# Side-chain swaps in a nanobody against S-adenosylmethionine tRNA ribosyltransferase

The starting design was a nanobody modelled against helices, loops and a strand of a Micrococcales S-adenosylmethionine tRNA ribosyltransferase. All structures, gains and losses described here were computed, not measured.

Target: MSDDTQQTPAAPHSKVDDASIAATIIDLLSQRADTSSICPSDAARAVGGDHWRDLMDDTRRVARRLVAEGRVQITQGGEVVDPTEARGPIRIRWARED

Starting nanobody: QVQLVESGGGLVQPGGSLRLSCVASGFTYEDYSKADHGWFRQAPGKEREGLSLIFVGPDIDTSYSDSVKGRFTISRDNAKNTVYLQMNSLKPEDTAVYYCVALFKRRGRWPLYWGQGTQVTVSS

Backbone model:
């Protein structure tokens, strides 16, 4: 097992930027019924393929930004939650009133 | 009815420039000025790729994918219901159909409106 000659950290944190992640979240939601949701890994996989786990933190951060812009909501168990306090699995959906 | 129509595509040599326009109709100017706007592209056999987004808010927030950052600039003219994509330093990899999009709340929902696309071909 030839272990690494060295794991060099990526010198930006990601080769995928926030604009690409945001656009992908929007695109995925647009392909589904208006009441549907996606999980962050759906977007991360669409953007990053096999490296999707490396994108999960960025994807959650971009989702929080989209919440702050009023475009989406984050839910757990079907209920809207504060994205900064959410722990465990989340869903992303279009924002709606009531 | 809401429509987005792209124009300005065509054939250009590497290193060249194009300016795409996206004209919206069927929006009031008030609805249009509150809409988010963006550009996507899709090359043959590839997934659709988001290029640039403008989010409307107290401070307009504009972002670009790394593949076009520094070369492409999104802008808008709300009086003309038009969004632009200025594309400079074009490369063969930029060959694709380019789509504009608009997102805004309507009837309690967030429909995403798509244009029909305009072809950009970058070739020697």
């Amino acid at each position: 097992m030839s272990d690494d000659t060295q794991q060099t950290p990526a010198a930006p944190h990601s080769k995928v930027d926030d604009a690409s992640i945001a656009a992908t979240i929007i695109d995925l939601l647009s392909q589904r019924a208006d009441t549907s949701s996606i999980c962050p890994s759906d977007a991360a996989r669409a953007v990053g393929g096999d490296h999707w786990r490396d994108l999960m933190d960025d994807t959650r951060r971009v989702a929080r930004r989209l919440v702050a812009e009023g475009r989406v909501q984050i839910t757990q168990g079907g209920e809207v939650v504060d994205p900064t306090e959410a722990r465990g699995p989340i869903r992303i959906r279009w924002a709606r009133e009531d | 009815q809401v429509q987005l129509v792209e124009s300005g595509g065509g054939l250009v040599q590497p290193g060249g420039s194009l300016r795409l326009s996206c004209v919206a109709s069927g929006f009031t100017y008030e609805d249009y000025s509150k809409a988010d706007h963006g550009w996507f592209r899709q090359a043959p056999g590839k997934e659709r790729e988001g290029l640039s987004l403008i989010f409307v808010g107290p401070d307009i927030d504009t972002s670009y994918s790394d593949s076009v950052k520094g070369r492409f600039t999104i802008s808008r003219d709300n009086a003309k219901n038009t969004v632009y994509l200025q594309m400079n330093s074009l490369k063969p990899e930029d060959t694709a159909v380019y789509y504009c999009v608009a997102l805004f709340k309507r009837r309690g929902r967030w429909p995403l409106y798509w244009g029909q696309g305009t072809q950009v071909t970058v070739s020697s």

Numbering runs sequentially along each chain, not by an antibody scheme. The binder's Asp36, Arg48, Asp61 and Arg109 formed salt bridges with the target's Arg71, Asp27, Arg65 and Asp34, respectively. In the binder's CDR2 loop, Leu53 and Phe55 lay against the helices, while its CDR3 loop placed Leu103 and Trp110 against target Trp94. Each round was built on and compared with the best design so far, called the reference.

## Round 1: Asp36→Thr and Asp61→Ala

Binder Asp36, in CDR1, paired with target Arg71, and Asp61, in CDR2, with target Arg65. Replacing both was predicted to be strongly deleterious. The variant could not be placed reliably, perhaps because neither new side chain could form a salt bridge.

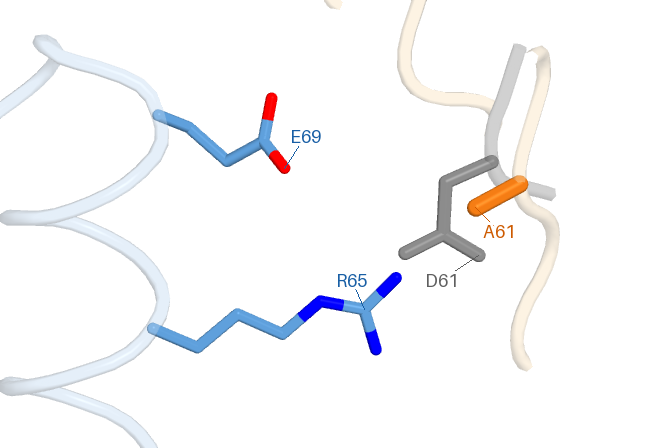
Asp61→Ala beside target Arg65 and Glu69, with the old side chain gray, the new one orange and target residues blue. Only one of the repeated predictions is pictured each time, with dashes for its possible hydrogen bonds; a bond that most other predictions lack is treated as absent in the text.

## Round 2: Val56→Glu and Leu103→Met

The backbone of binder Val56 hydrogen-bonded to target Arg71, and Leu103 rested on target Trp94. The prediction was strongly deleterious. No dependable pose emerged to show whether the added charge or the more flexible methionine was responsible.

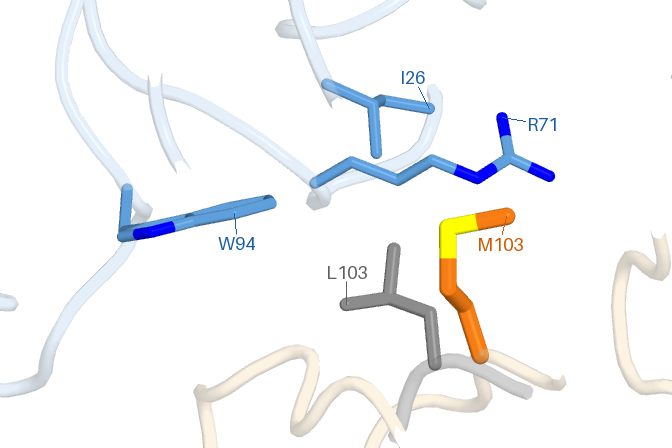
Leu103→Met with target Ile26, Arg71 and Trp94.

## Round 3: Asp61→Ile and Arg109→Lys

Binder Asp61 and Arg109 paired with target Arg65 and Asp34. These swaps were predicted to be deleterious, leaving the placement uncertain. Isoleucine removed a charge and lysine lacked arginine's broad hydrogen-bonding head; either could have mattered.

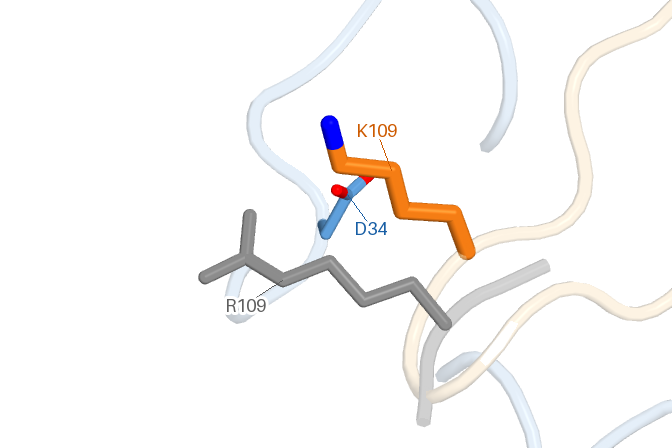
Arg109→Lys beside target Asp34.

## Round 4: Arg109→Lys and Trp110→Phe

Binder Arg109 met target Asp34, while Trp110 covered target Gly70, Arg71 and Trp94. The combination came out as deleterious in the prediction, with no trustworthy pose. Shrinking adjacent side chains may have loosened CDR3's fit.

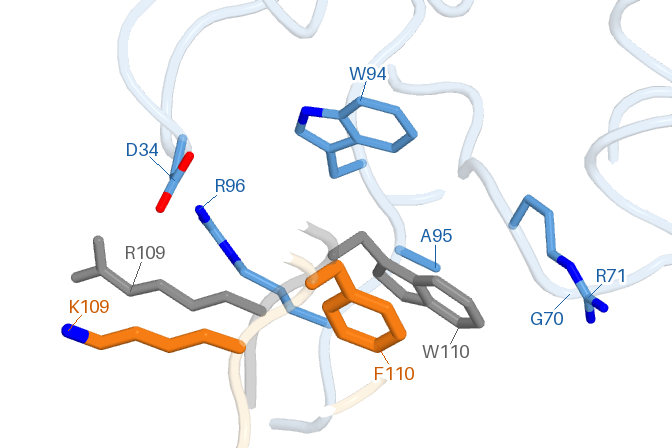
Trp110→Phe and Arg109→Lys laid onto the earlier pose, near target Asp34, Arg71 and Trp94.

## Round 5: Phe55→Ile and Trp110→Leu

Binder Phe55 lay against target Ile26 and Leu66, and Trp110 against the patch around target Trp94. A deleterious effect was predicted. The pose was unresolved, hinting that hydrophobicity alone could not replace one or both flat aromatic side chains.

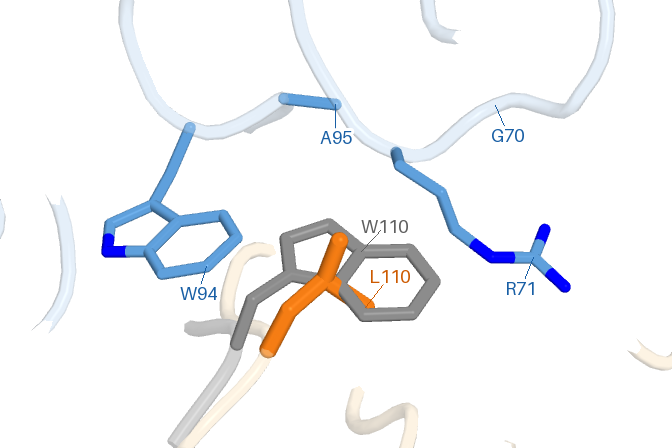
Trp110→Leu with target Gly70, Arg71, Trp94 and Ala95.

## Round 6: Phe55→Gln and Leu103→Tyr

Binder Phe55 touched target Ile26 and Leu66, and Leu103 touched target Trp94. This pair was predicted to be highly deleterious. Without a settled pose, added polarity at hydrophobic contacts and crowding by tyrosine were only possible explanations.

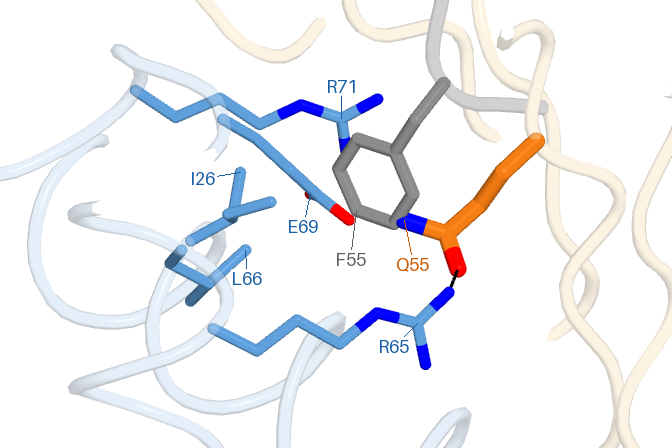
Phe55→Gln among target Ile26, Leu66, Glu69 and Arg71.

## Round 7: Leu103→Asn and Arg109→Gly

Binder Leu103 and Arg109 linked CDR3 to target Trp94 and Asp34. Swapping them was predicted to be severely deleterious. The binder found no clear position, plausibly because it gave up hydrophobic surface and a positive charge together.

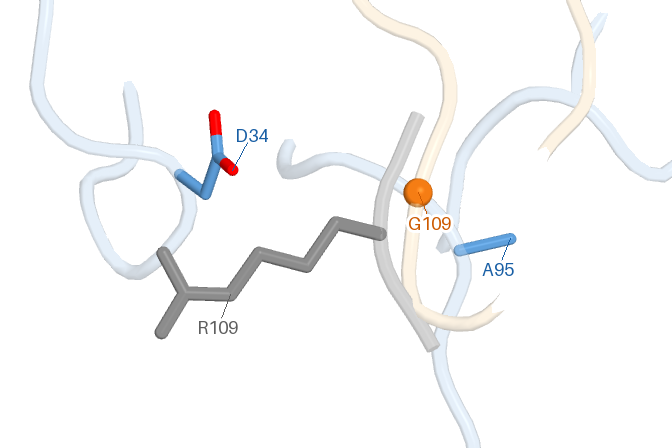
Arg109→Gly near target Asp34 and Ala95.

## Round 8: Asp61→Thr and Lys105→Leu

Binder Asp61 paired with target Arg65 but also sat near the target's like-charged Glu69. Lys105, in CDR3, had no lasting contact. The swaps were predicted to be beneficial, and the variant became the reference.

Neither new residue touched the target consistently, though the binder's framework Trp114 now met target Asp27. Relief of repulsion from Glu69 or an adjustment of CDR3 may have helped, but the two swaps were not tested separately.

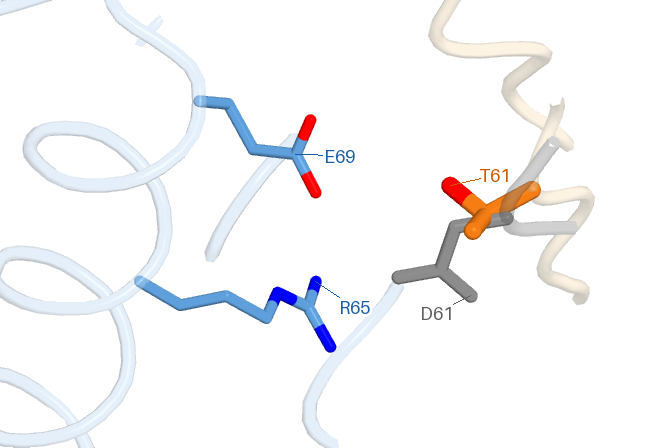
Asp61→Thr beside target Arg65 and Glu69.

## Round 9: Leu53→Met and Val56→Trp

Binder Leu53 sat on target Ala22 and Ala23, and the Val56 backbone bonded to target Arg71. The predicted effect was strongly deleterious. No reliable arrangement emerged; the longer or bulkier side chains may have disturbed CDR2's close approach.

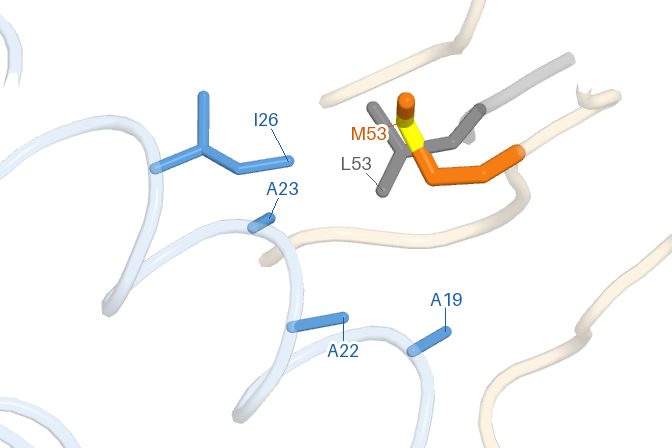
Leu53→Met with target Ala19, Ala22, Ala23 and Ile26.

## Round 10: Asp36→Gln

Binder Asp36 still held its salt bridge to target Arg71. On its own, this swap was predicted to be strongly deleterious, and the pose became uncertain. Glutamine can hydrogen-bond but is longer and uncharged, suggesting that the short acidic side chain mattered, consistent with round 1.

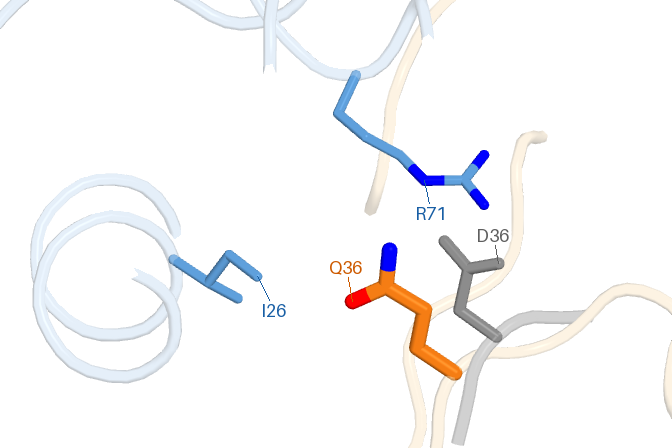
Asp36→Gln near target Ile26 and Arg71.

## Round 11: Tyr29→Ser and Trp110→Phe

Binder Tyr29, in CDR1, made no persistent contact. Trp110 hydrogen-bonded to the backbone of target Gly70 and leaned on target Arg71, Trp94 and Ala95. Together the swaps were predicted to be beneficial, and both were carried forward.

The pose shifted, leaving Phe110 only grazing target Asp34. Binder Leu105 reached target Arg71 and Trp94, and binder Pro111 met Asp34. Meanwhile, the binder's Arg109 lost its salt bridge and its Leu112 left target Ile26. Repacking of CDR3 may explain the gain, but phenylalanine could not take sole credit, having also featured in the deleterious pair of round 4.

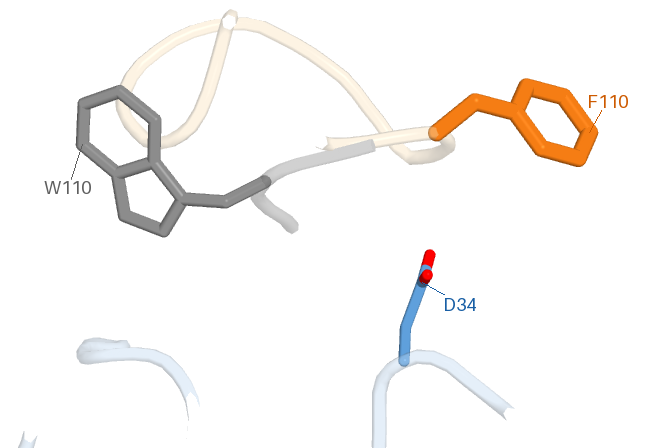
Trp110→Phe near target Asp34, with the old binder laid onto the new pose.

## Round 12: Leu105→Arg and Arg109→Lys

Binder Leu105 now rested on target Arg71 and Trp94, while Arg109 just brushed target Asp34. The variant was predicted to be deleterious.

Neither new residue kept a stable contact, and binder Pro111 left target Asp34 and Trp94, although binder Phe110 reached Trp94 and Leu112 regained target Ile26. A positive charge near target Arg71 may have been unfavorable.

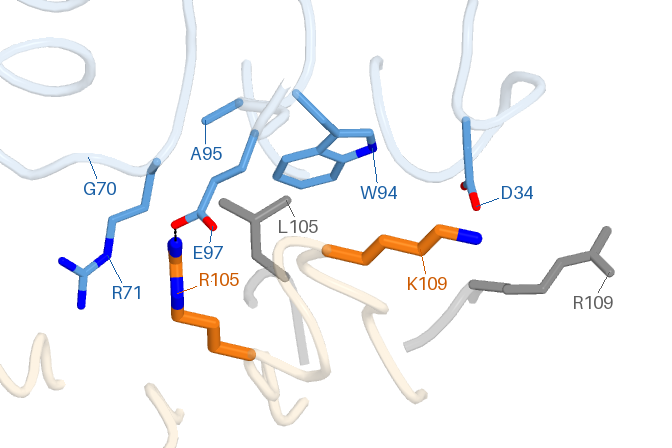
Leu105→Arg and Arg109→Lys with target Asp34, Arg71 and Trp94.

## Round 13: Leu103→Ile and Arg109→Gln

Binder Leu103 contacted target Trp94, and Arg109 lightly touched target Asp34. A strongly deleterious outcome was predicted, without a credible pose. Isoleucine branches closer to the backbone and may have fitted poorly, though the lost charge could also have contributed.

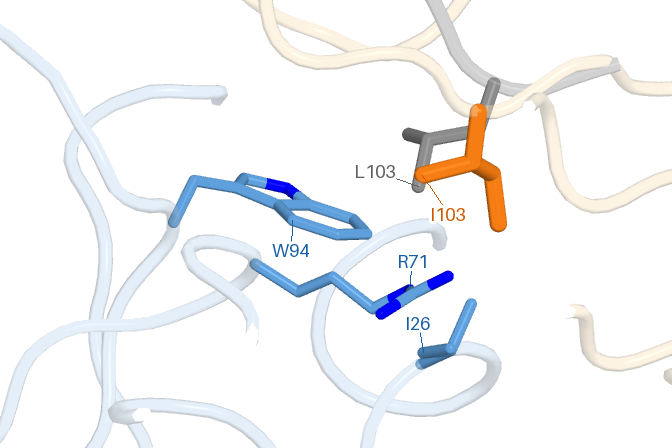
Leu103→Ile with target Ile26, Arg71 and Trp94.

## Round 14: Pro111→Ile

Binder Pro111, in CDR3, lay against target Asp34 and Trp94. This swap was predicted to be beneficial and entered the reference.

Ile111 itself made no sustained contact. However, binder Arg109 recovered its salt bridge to target Asp34, and Phe110 replaced Leu105 against target Arg71 and Trp94. Removing proline's backbone constraint probably let its neighbors settle better.

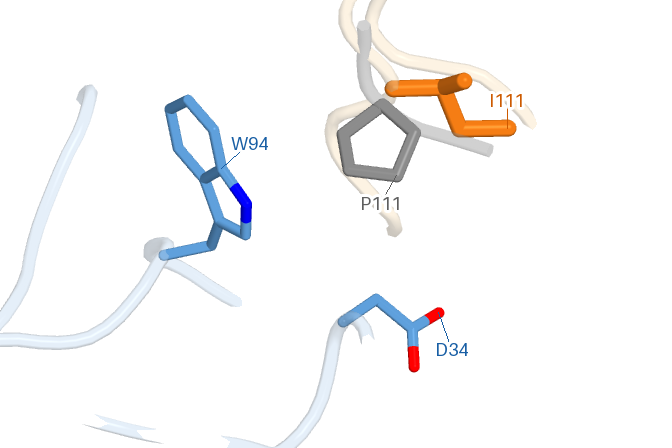
Pro111→Ile near target Asp34 and Trp94.

## Round 15: Val56→Pro and Arg109→Glu

Binder Val56 made its backbone bond to target Arg71, and Arg109 again paired with target Asp34. Changing both was predicted to be highly deleterious. The placement was unreliable; proline may have distorted CDR2, and glutamate could have repelled Asp34.

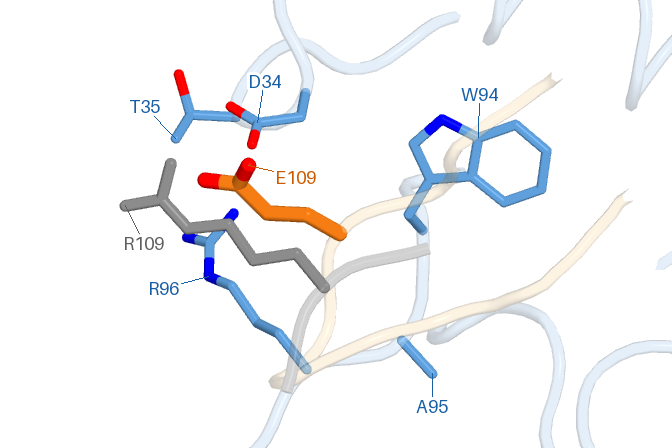
Arg109→Glu laid onto the earlier pose, near target Asp34, Trp94 and Arg96.

## Round 16: Val56→Gln and Phe110→Leu

Binder Val56 bonded to target Arg71, while Phe110 covered target Arg71, Trp94 and Ala95. The result was predicted to be strongly deleterious.

Gln56 kept the backbone bond, and Leu110 still touched Arg71 and Trp94 but not Ala95. So small a change in contacts did not explain the size of the drop.

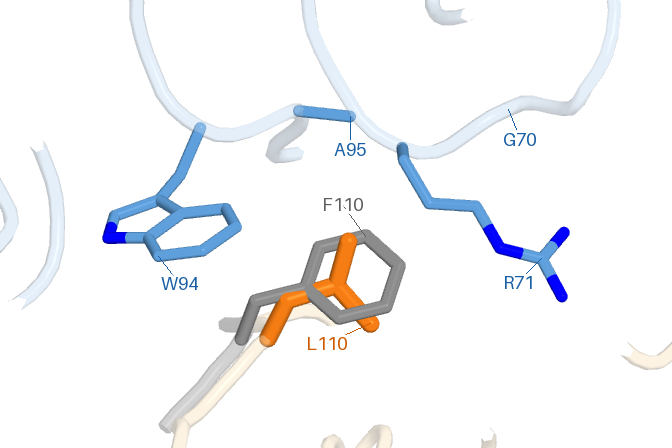
Phe110→Leu with target Gly70, Arg71, Trp94 and Ala95.

## Round 17: Phe55→Gln

Binder Phe55 nestled among target Ile26, Leu66 and Arg71. This single swap was predicted to be strongly deleterious. Gln55 instead hydrogen-bonded to target Glu69, apparently a poor exchange for the ring's packing, in keeping with rounds 5 and 6.

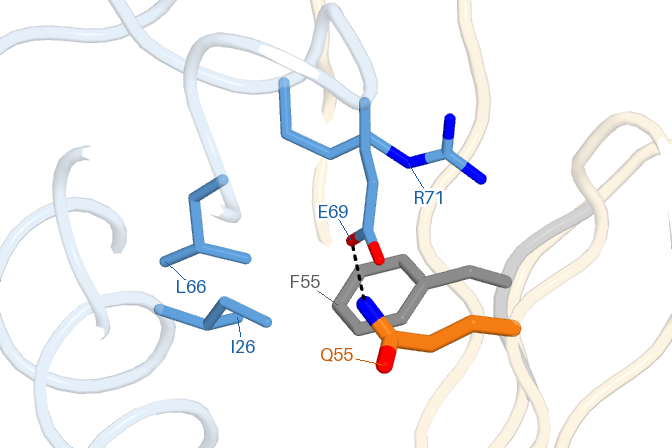
Phe55→Gln with target Ile26, Leu66, Glu69 and Arg71.

## The design with Tyr29→Ser, Asp61→Thr, Lys105→Leu, Trp110→Phe and Pro111→Ile

The round 14 variant ranked highest in the series, far above the start, and its interface was modelled with confidence.

Final nanobody: QVQLVESGGGLVQPGGSLRLSCVASGFTSEDYSKADHGWFRQAPGKEREGLSLIFVGPDITTSYSDSVKGRFTISRDNAKNTVYLQMNSLKPEDTAVYYCVALFLRRGRFILYWGQGTQVTVSS

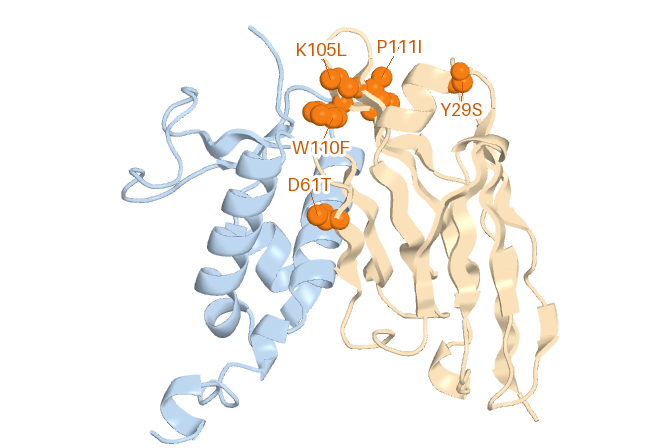
The final complex, with the target pale blue, the binder pale orange and side chains that differ from the start as orange spheres.

## What this target wants from a binder

The predictions most clearly favored aspartate at binder position 36, facing target Arg71, and phenylalanine at 55, against target Ile26 and Leu66. Glutamine at either position was enough for a large predicted loss.

Paired swaps gave less direct support for leucine at 103 and an aromatic ring at 110, both against target Trp94, for arginine at 109 opposite target Asp34, and for valine at 56. Binder Leu53 covered target Ala22 and Ala23, while framework Phe40, Arg48 and Trp114 surrounded target Asp27 and were never varied.

The favored design also had uncharged residues at 61 and 105 and isoleucine in place of proline at 111, although none ended in steady contact with the target. The predictions argued against neutralizing Asp36 or making position 55 polar and, more tentatively, against leucine at 110 or replacing Val56, Leu103 or Arg109.